Interviewer: The target is TcmP, a three-Cys-motif partner protein from Burkholderiaceae: MASTTKIVYDPADGLPVMEVGRWVTEEKHRIIKRYIDASWATRRKYKFQRTYVDLFAGTGRVKIKHTPVFADGGPLAAWNMAQQRPGTFSDFFIADAEPKFLEACDARLRKLGVPVHSKVGRADHTY

The starting minibinder is: SKREVVEAVKEYLKEVLKEAKDKKIRKKLEKRIYKLLEKVLKNPNKYDGDSLEILKVKFKDKKDKPIPIIIVIH

Backbone model:
Amino acid sequence: MASTTKIVYDPADGLPVMEVGRWVTEEKHRIIKRYIDASWATRRKYKFQRTYVDLFAGTGRVKIKHTPVFADGGPLAAWNMAQQRPGTFSDFFIADAEPKFLEACDARLRKLGVPVHSKVGRADHTY
Amino acid sequence: SKREVVEAVKEYLKEVLKEAKDKKIRKKLEKRIYKLLEKVLKNPNKYDGDSLEILKVKFKDKKDKPIPIIIVIH
């Protein structure tokens, strides 16, 4: 039926992606990276809690609509930017309502060695 | 749901903010963060990955070092 959703996967790792418009990769992620980079001096000074929080984090990798192009999502882009300076984050917290998307983001971050915690924001089924 | 995502983040950040030993500073930061998070819930727009909100939070106390927190909302 028309409401059936097909999950798109990144062939590089076999995990789900969200399809996004070009603005996401060309501007939104650039803005995120700019704020991350601007915070490096403060993060260098504090050795314990340096926290990144991402609400509605999605899959961690995206596909640009109408193209075969795949790119890092916000959390991966933020981590990779932070790694370019002293004072990395001590912890990442990602949250999303879609468990399959969040699992993909969590897995991608863990593969990079990110100190990630994640929480699905929908009610669990109790059984 | 978006409410449950916001509540999970509030719960996580409540623990992070315990590093602010000054109760007045901690309460002020919590209020600022919760206001931003509630603003997300008040927008009737569908979450579609095109939105962006960034809150940078840090505070200093003479006995505490700054705690850098960056919150990104899609």
């Amino acid at each position: 039926m028309a409401s059936t959703t097909k999950i798109v996967y990144d062939p590089a790792d076999g995990l789900p992606v969200m399809e996004v418009g070009r603005w996401v990769t060309e501007e939104k992620h650039r803005i995120i990276k700019r704020y991350i980079d601007a915070s490096w001096a403060t993060r260098r000074k504090y050795k314990f809690q340096r926290t990144y929080v991402d609400l509605f984090a999605g899959t961690g990798r995206v596909k640009i609509k109408h193209t075969p192009v795949f790119a890092d999502g916000g959390p991966l882009a933020a981590w990779n930017m932070a790694q370019q300076r002293p004072g990395t984050f001590s912890d990442f917290f990602i949250a999303d309502a879609e468990p399959k998307f969040l699992e993909a983001c969590d897995a991608r971050l863990r593969k990079l060695g990110v100190p990630v915690h994640s929480k699905v924001g929908r009610a669990d089924h109790t059984y | 749901s978006k409410r449950e995502v916001v509540e999970a983040v509030k719960e996580y950040l409540k623990e992070v903010l315990k590093e602010a030993k000054d109760k007045k500073i901690r309460k002020k930061l919590e209020k600022r963060i919760y206001k931003l998070l509630e603003k997300v819930l008040k927008n009737p727009n569908k979450y579609d990955g095109d939105s962006l909100e960034i809150l940078k939070v840090k505070f200093k106390d003479k006995k505490d070092k700054p705690i850098p927190i960056i919150i990104v909302i899609h």

Designer: Every structure and outcome here is computed, with nothing measured.

Interviewer: What does p.Ile70Arg do? The binder's Ile70 touches target Ile36, Tyr52 and Phe89, and its backbone hydrogen-bonds with Thr51 and Val53.

Designer: It ranks far worse than the starting design, our reference, and has no reliable placement on the target. A long, charged side chain probably fits poorly among those hydrophobic residues.

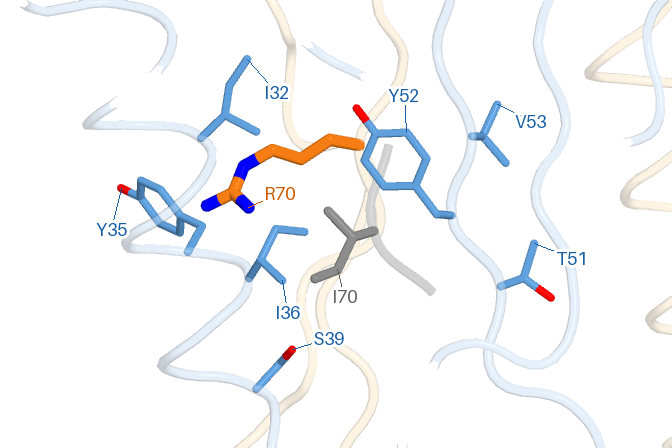
The p.Ile70Arg mutation overlaid on the reference pose near Ile36, Tyr52 and Val53, with the old side chain gray, the new one orange and target residues blue. The close-ups each come from a single predicted structure, whose polar contacts are dashed; some don't hold up in repeat predictions, and the text doesn't count them.

Interviewer: And p.Lys65Glu, where the lysine lies against target Tyr46?

Designer: The calculation strongly disfavors it and finds no dependable binding mode. The charge is reversed, but that contact alone doesn't explain so large a drop.

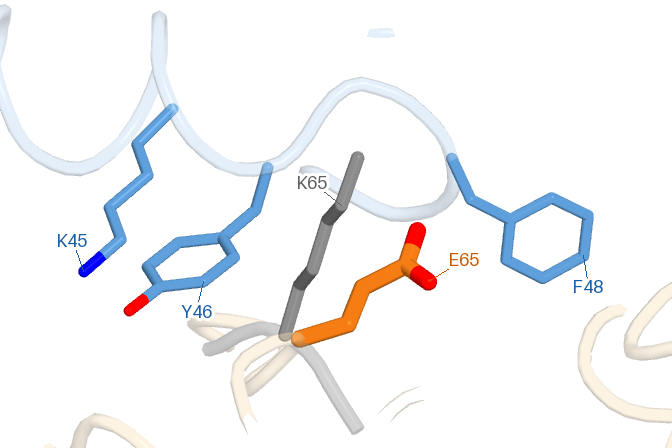
The p.Lys65Glu mutation near target Lys45, Tyr46 and Phe48.

Interviewer: Take p.Tyr12Met with p.Lys58Leu. Tyr12 hydrogen-bonds to target Asp91 and touches Phe93 and His117, while Lys58 hydrogen-bonds to target Thr42.

Designer: This variant ranks far worse, and its position is uncertain. Neither replacement can make those hydrogen bonds, though either mutation could be responsible.

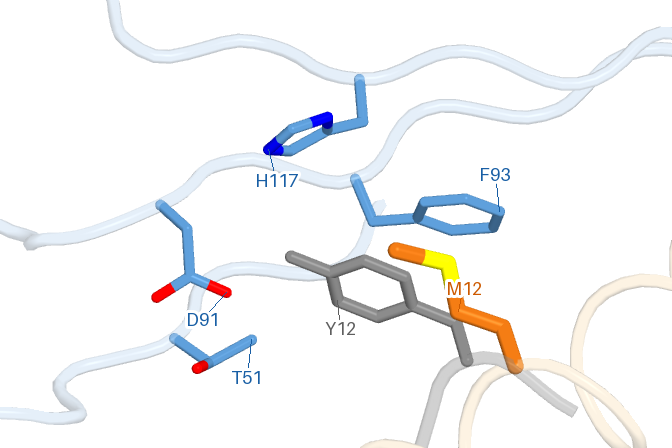
An overlay of p.Tyr12Met on the reference pose, near target Asp91, Phe93 and His117.

Interviewer: What about p.Ile54Lys with p.Lys65Met? Ile54 meets target Ile31, Ile32 and Tyr35, and Lys65 meets Tyr46.

Designer: They are heavily disfavored, yielding no trustworthy complex. A charge against that hydrophobic helix face is a plausible cause, but position 65 has already proved sensitive by itself.

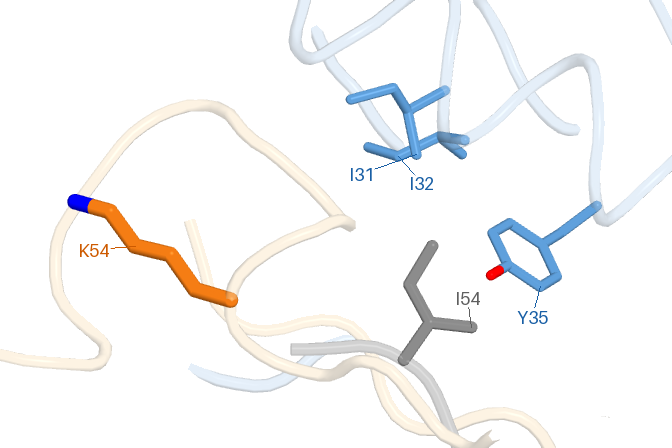
An overlay of p.Ile54Lys on the reference pose, near target Ile31, Ile32 and Tyr35.

Interviewer: In the binder's first helix, Val9 touches target Val53, Leu55 and Phe93, and Tyr12 reaches Asp91, Phe93 and His117. How do p.Val9Met and p.Tyr12Ile fare?

Designer: They rank far worse, with no settled pose. Both replacements are hydrophobic, so shape or the lost tyrosine hydroxyl may matter.

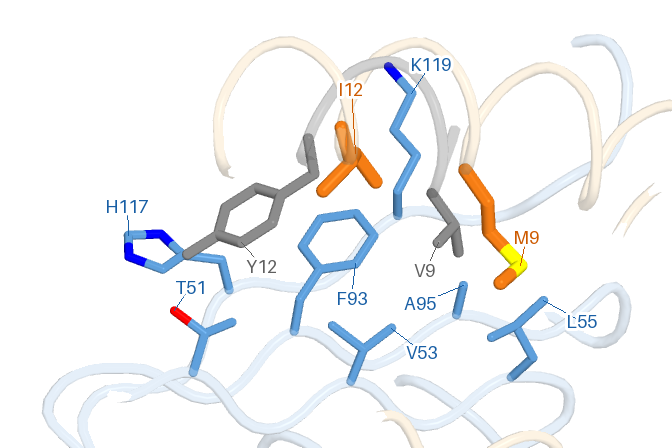
An overlay of p.Val9Met and p.Tyr12Ile on the reference pose, near target Val53, Leu55 and Phe93.

Interviewer: Consider p.Val9Ala, p.Asp50Ala and p.Lys58Ile. Val9 sits on that same patch, Asp50 touches target Trp23, and Lys58 bonds to Thr42.

Designer: The calculation strongly disfavors the combination and cannot place it reliably. Alanine may underfill the patch, but the mutations can't be judged separately.

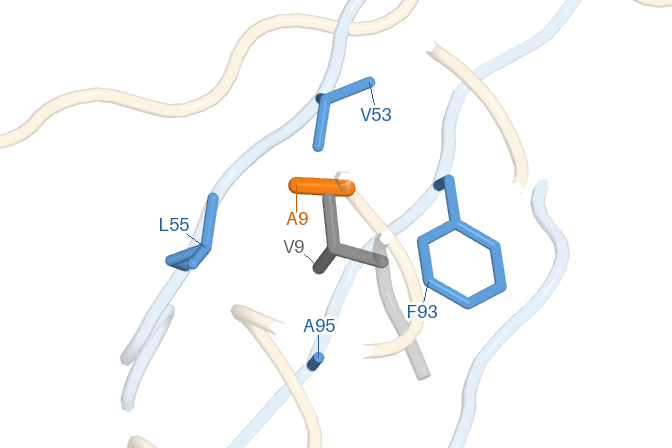
An overlay of p.Val9Ala on the reference pose, near target Val53, Leu55 and Phe93.

Interviewer: And p.Glu4Asp, p.Val16Thr and p.Glu19Pro? On the target, Glu4 contacts Gly121 and Arg122, Val16 touches Gln49 and Thr51, and Glu19 touches Gln49 and hydrogen-bonds to Tyr46.

Designer: That variant ranks far worse, without a credible docking. Proline lacks a backbone NH and might disrupt the binder's helix, although the other mutations could contribute.

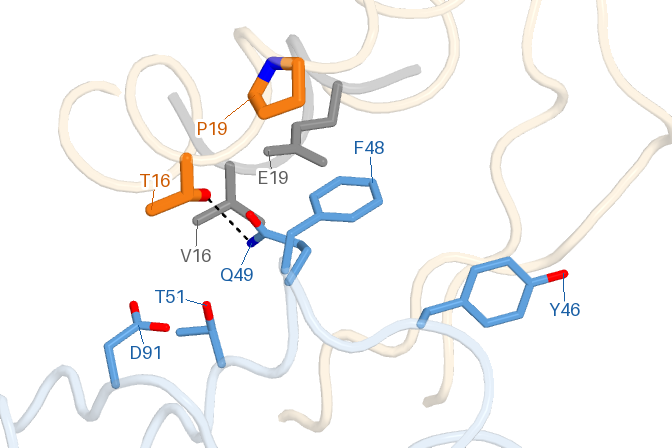
The p.Val16Thr and p.Glu19Pro mutations near target Tyr46, Gln49 and Thr51.

Interviewer: What happens with p.Val9Thr and p.His74Asn? Val9 touches target Val53, Leu55 and Phe93. His74 hydrogen-bonds to target Lys28 and Asp54, pairs backbones with Leu55 and touches Phe56.

Designer: The pair ranks worse. Thr9 loses Val53. Asn74 keeps the bonds to Lys28 and Asp54 but trades the Leu55 pairing for a bond to Phe56's backbone, and binder Ile73 loses Leu55. A hydroxyl on the hydrophobic patch or a shifted strand end could account for it.

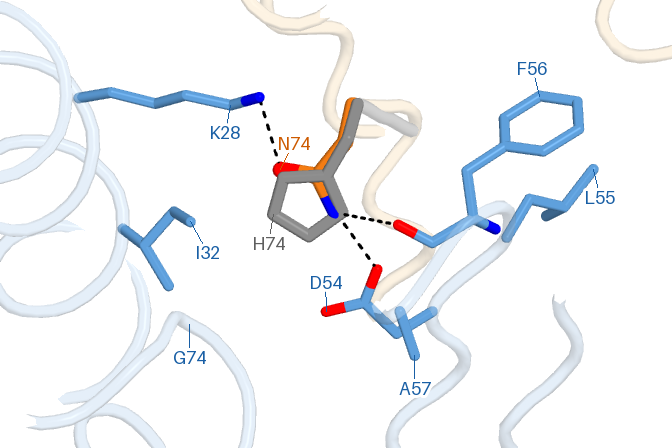
The p.His74Asn mutation near target Lys28, Asp54, Leu55 and Phe56.

Interviewer: How about p.Gly49Ala, p.Leu52Met and p.Lys65Gln? Gly49's backbone bonds to target Lys28, Leu52 touches Lys28, Ile31 and Ile32, and Lys65 touches Tyr46.

Designer: These are disfavored. Ala49 loses the hydrogen bond and only grazes the target, Met52 loses Ile31, and binder residues 65, 67 and 68 all lose Tyr46. Those losses probably outweigh a new bond from binder Asp50 to target Gly21.

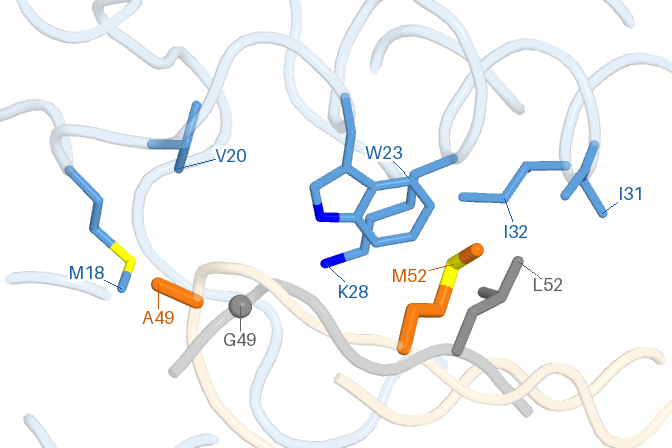
The p.Gly49Ala and p.Leu52Met mutations near target Lys28, Ile31 and Ile32.

Interviewer: Take p.Glu19Arg with p.Ile73Val. Glu19 bonds to target Tyr46 and touches Gln49, while Ile73 rests on target Leu55 and Phe56.

Designer: This ranks better and becomes the reference. Arg19 hydrogen-bonds to Gln49, and Val73 keeps both hydrophobic partners. Binder Tyr12 gives up Asp91 and His117 for Val53, so its hydrogen bond appears dispensable. Arginine's reach may help, but neither mutation is isolated.

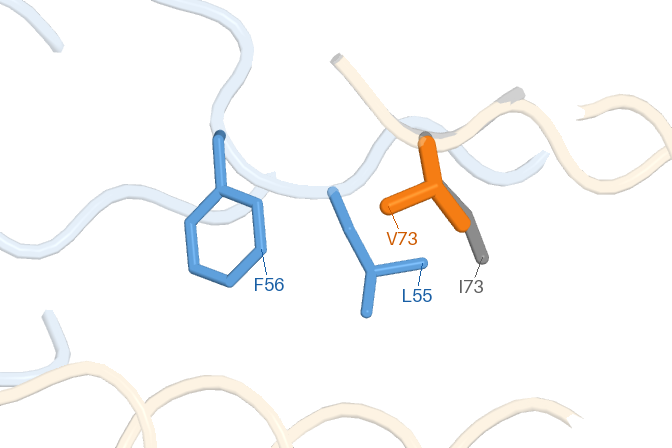
The p.Ile73Val mutation near target Leu55 and Phe56.

Interviewer: And p.Lys60Pro, p.Ile70Pro and p.Val72Ile? Lys60 has no lasting target contact. Ile70 touches target Ile36, Tyr52 and Phe89, Val72 touches Ile32 and Tyr52, and both pair with the target's strand.

Designer: They rank far worse, leaving the pose unresolved. Proline at 70 removes a backbone donor, which likely breaks the pairing, though it isn't the only change.

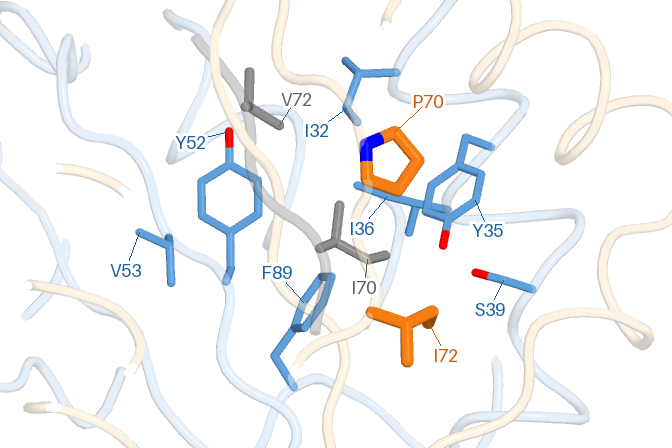
The p.Ile70Pro and p.Val72Ile mutations near target Ile32, Ile36, Tyr52 and Val53.

Interviewer: What of p.Leu52Asp, p.Ile54His and p.Asp61Ala? Leu52 touches target Lys28, Ile31 and Ile32, Ile54 touches Ile32 and Tyr35, and Asp61 makes no persistent contact.

Designer: The calculation strongly disfavors them and gives no convincing arrangement. Polar replacements at 52 and 54 probably cover the target's hydrophobic helix face poorly.

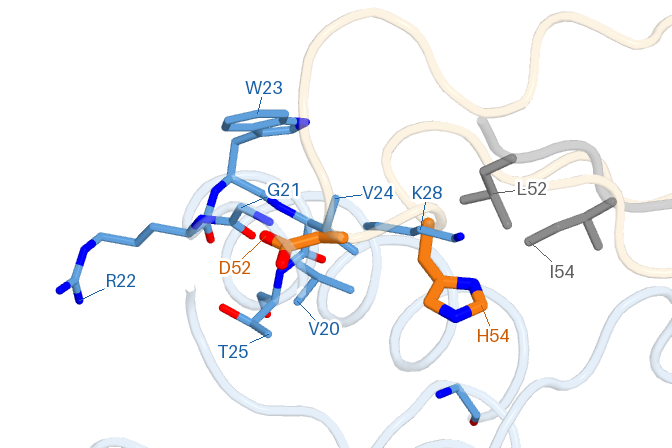
An overlay of p.Leu52Asp and p.Ile54His on the reference pose, near target Trp23, Val24 and Lys28.

Interviewer: What does p.Ala8Ile do? The alanine touches target Lys119.

Designer: It ranks better, so the reference now carries it. Ile8 keeps Lys119 and also reaches Phe93, suggesting that the larger hydrophobic side chain fills spare room. Elsewhere, binder Tyr47 gains target Phe56, while Leu13 and Ile71 lose Val53.

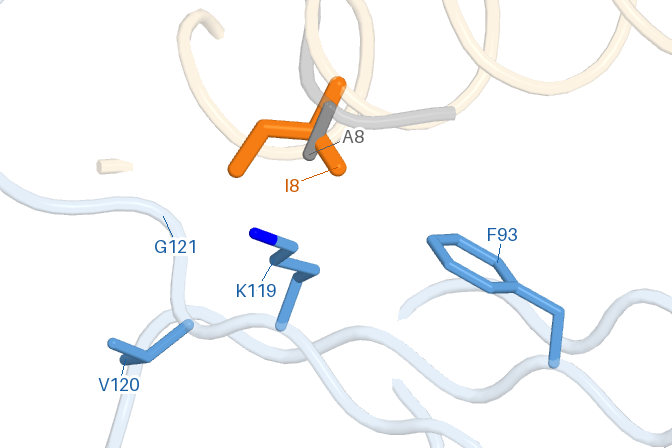
The p.Ala8Ile mutation near target Phe93 and Lys119.

Interviewer: And p.Val72Glu? Val72 touches target Ile32 and Tyr52 and pairs backbones with Val53 and Leu55.

Designer: It ranks far worse, with no reliable pose. Burying a carboxylate there is probably costly, and glutamate suits a strand less well than valine.

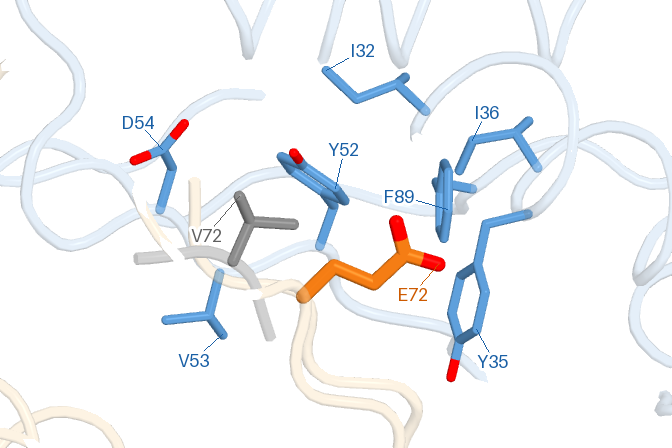
The p.Val72Glu mutation near target Ile32, Tyr52 and Val53.

Interviewer: Consider p.Ser51Tyr with p.Lys65Tyr. Ser51's backbone bonds to target Lys28, and Lys65 touches Tyr46 in the starting design.

Designer: The variant is heavily disfavored and its placement is doubtful. Bulky rings might disturb the binder's local shape, but the contacts offer no clear explanation.

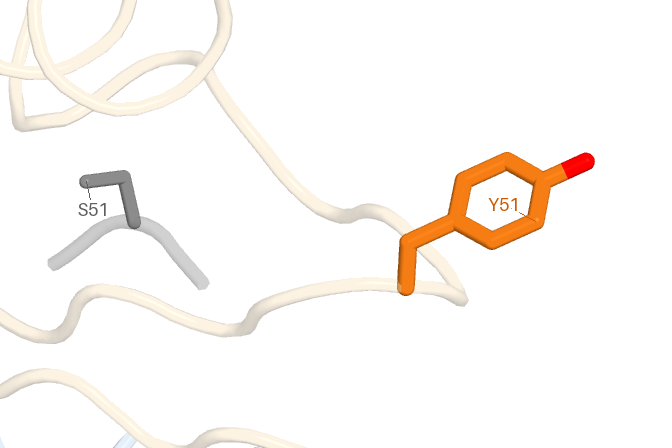
An overlay of p.Ser51Tyr on the reference pose, with no target residue close enough to draw.

Interviewer: How do p.Arg19Asn, p.Asp48Gly and p.Pro68Thr fare? Arg19 touches target Phe48 and bonds to Gln49, and Asp48 skims target Met18. Pro68 touches target Thr42, Arg43 and Arg50 and pairs with Thr51.

Designer: The calculation favors this variant, making it the reference. Asn19 has no stable contact, and Gly48 only brushes Met18 and Phe56. Thr68 swaps Arg43 for Tyr46 and adds backbone pairing with Gln49. Unlike proline, threonine has a backbone NH, so longer strand pairing is a plausible reason, though the mutations come together.

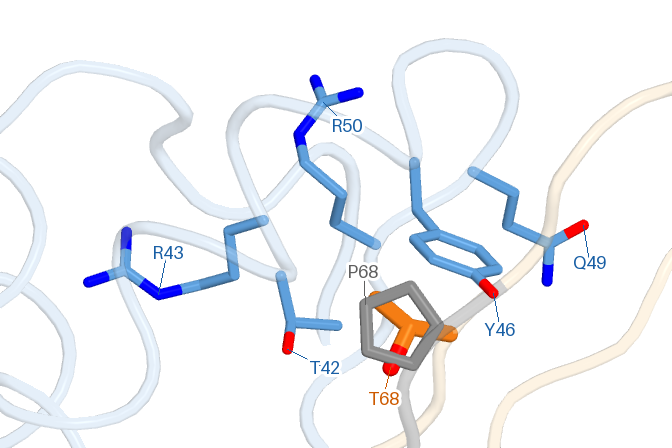
The p.Pro68Thr mutation near target Thr42, Tyr46, Gln49 and Arg50.

Interviewer: And p.Val5Ser, p.Tyr47His and p.Gly48Ala? Val5 nestles among target Leu55, Phe56, Ala95, Asp96 and Ala97. Tyr47 touches Phe56, and Gly48 brushes Met18 and Phe56.

Designer: They rank worse, and the reference stands. Ser5 retains only Phe56, His47 and Ala48 have no consistent contact, and binder His74 loses its bonds to Lys28 and Leu55. Reduced hydrophobic cover around Leu55 and Phe56 is a likely cause.

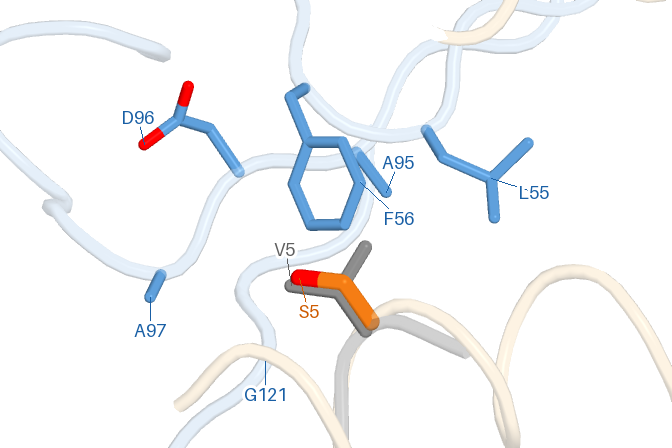
The p.Val5Ser mutation near target Leu55, Phe56, Ala95 and Ala97.

Interviewer: Which design is best overall?

Designer: The one carrying p.Ala8Ile, p.Glu19Asn, p.Asp48Gly, p.Pro68Thr and p.Ile73Val. It ranks far better than the start, with a confidently predicted interface: SKREVVEIVKEYLKEVLKNAKDKKIRKKLEKRIYKLLEKVLKNPNKYGGDSLEILKVKFKDKKDKPITIIIVVH

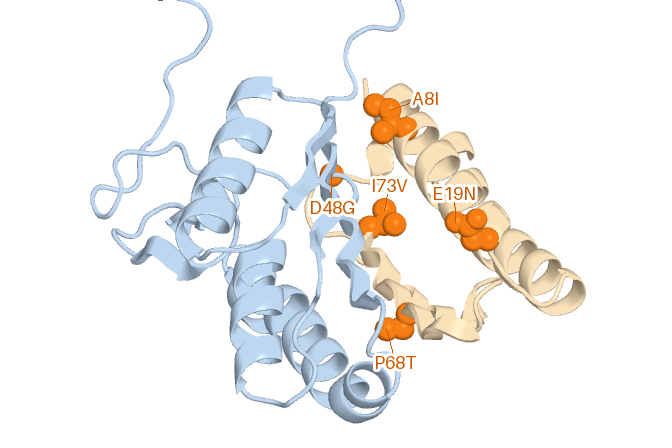
The final complex, with the target pale blue, the binder pale orange and side chains that differ from the start as orange spheres.

Interviewer: What does this target want from a binder?

Designer: The predictions favor a strand that pairs along target Gln49 to Leu55, with free backbone NH groups at binder positions 68 and 70. They favor hydrophobic Ile70 and Val72 facing target Ile36, Phe89 and Tyr52, and Leu52 and Ile54 against the Ile31 to Tyr35 helix face. Binder Val5, Ile8, Val9, Tyr12 and Val73 supply nonpolar cover for target Leu55, Phe56 and Phe93. Hydrogen bonds suit the edges, where His74 meets target Lys28 and Asp54, and the backbones of Gly49 and Ser51 meet Lys28.

The clearest things to avoid are charges at 70 or 72 and glutamate at 65. Proline at 70 and polar residues at 5, 9, 52 or 54 also look unfavorable, though that evidence comes only from combined mutations.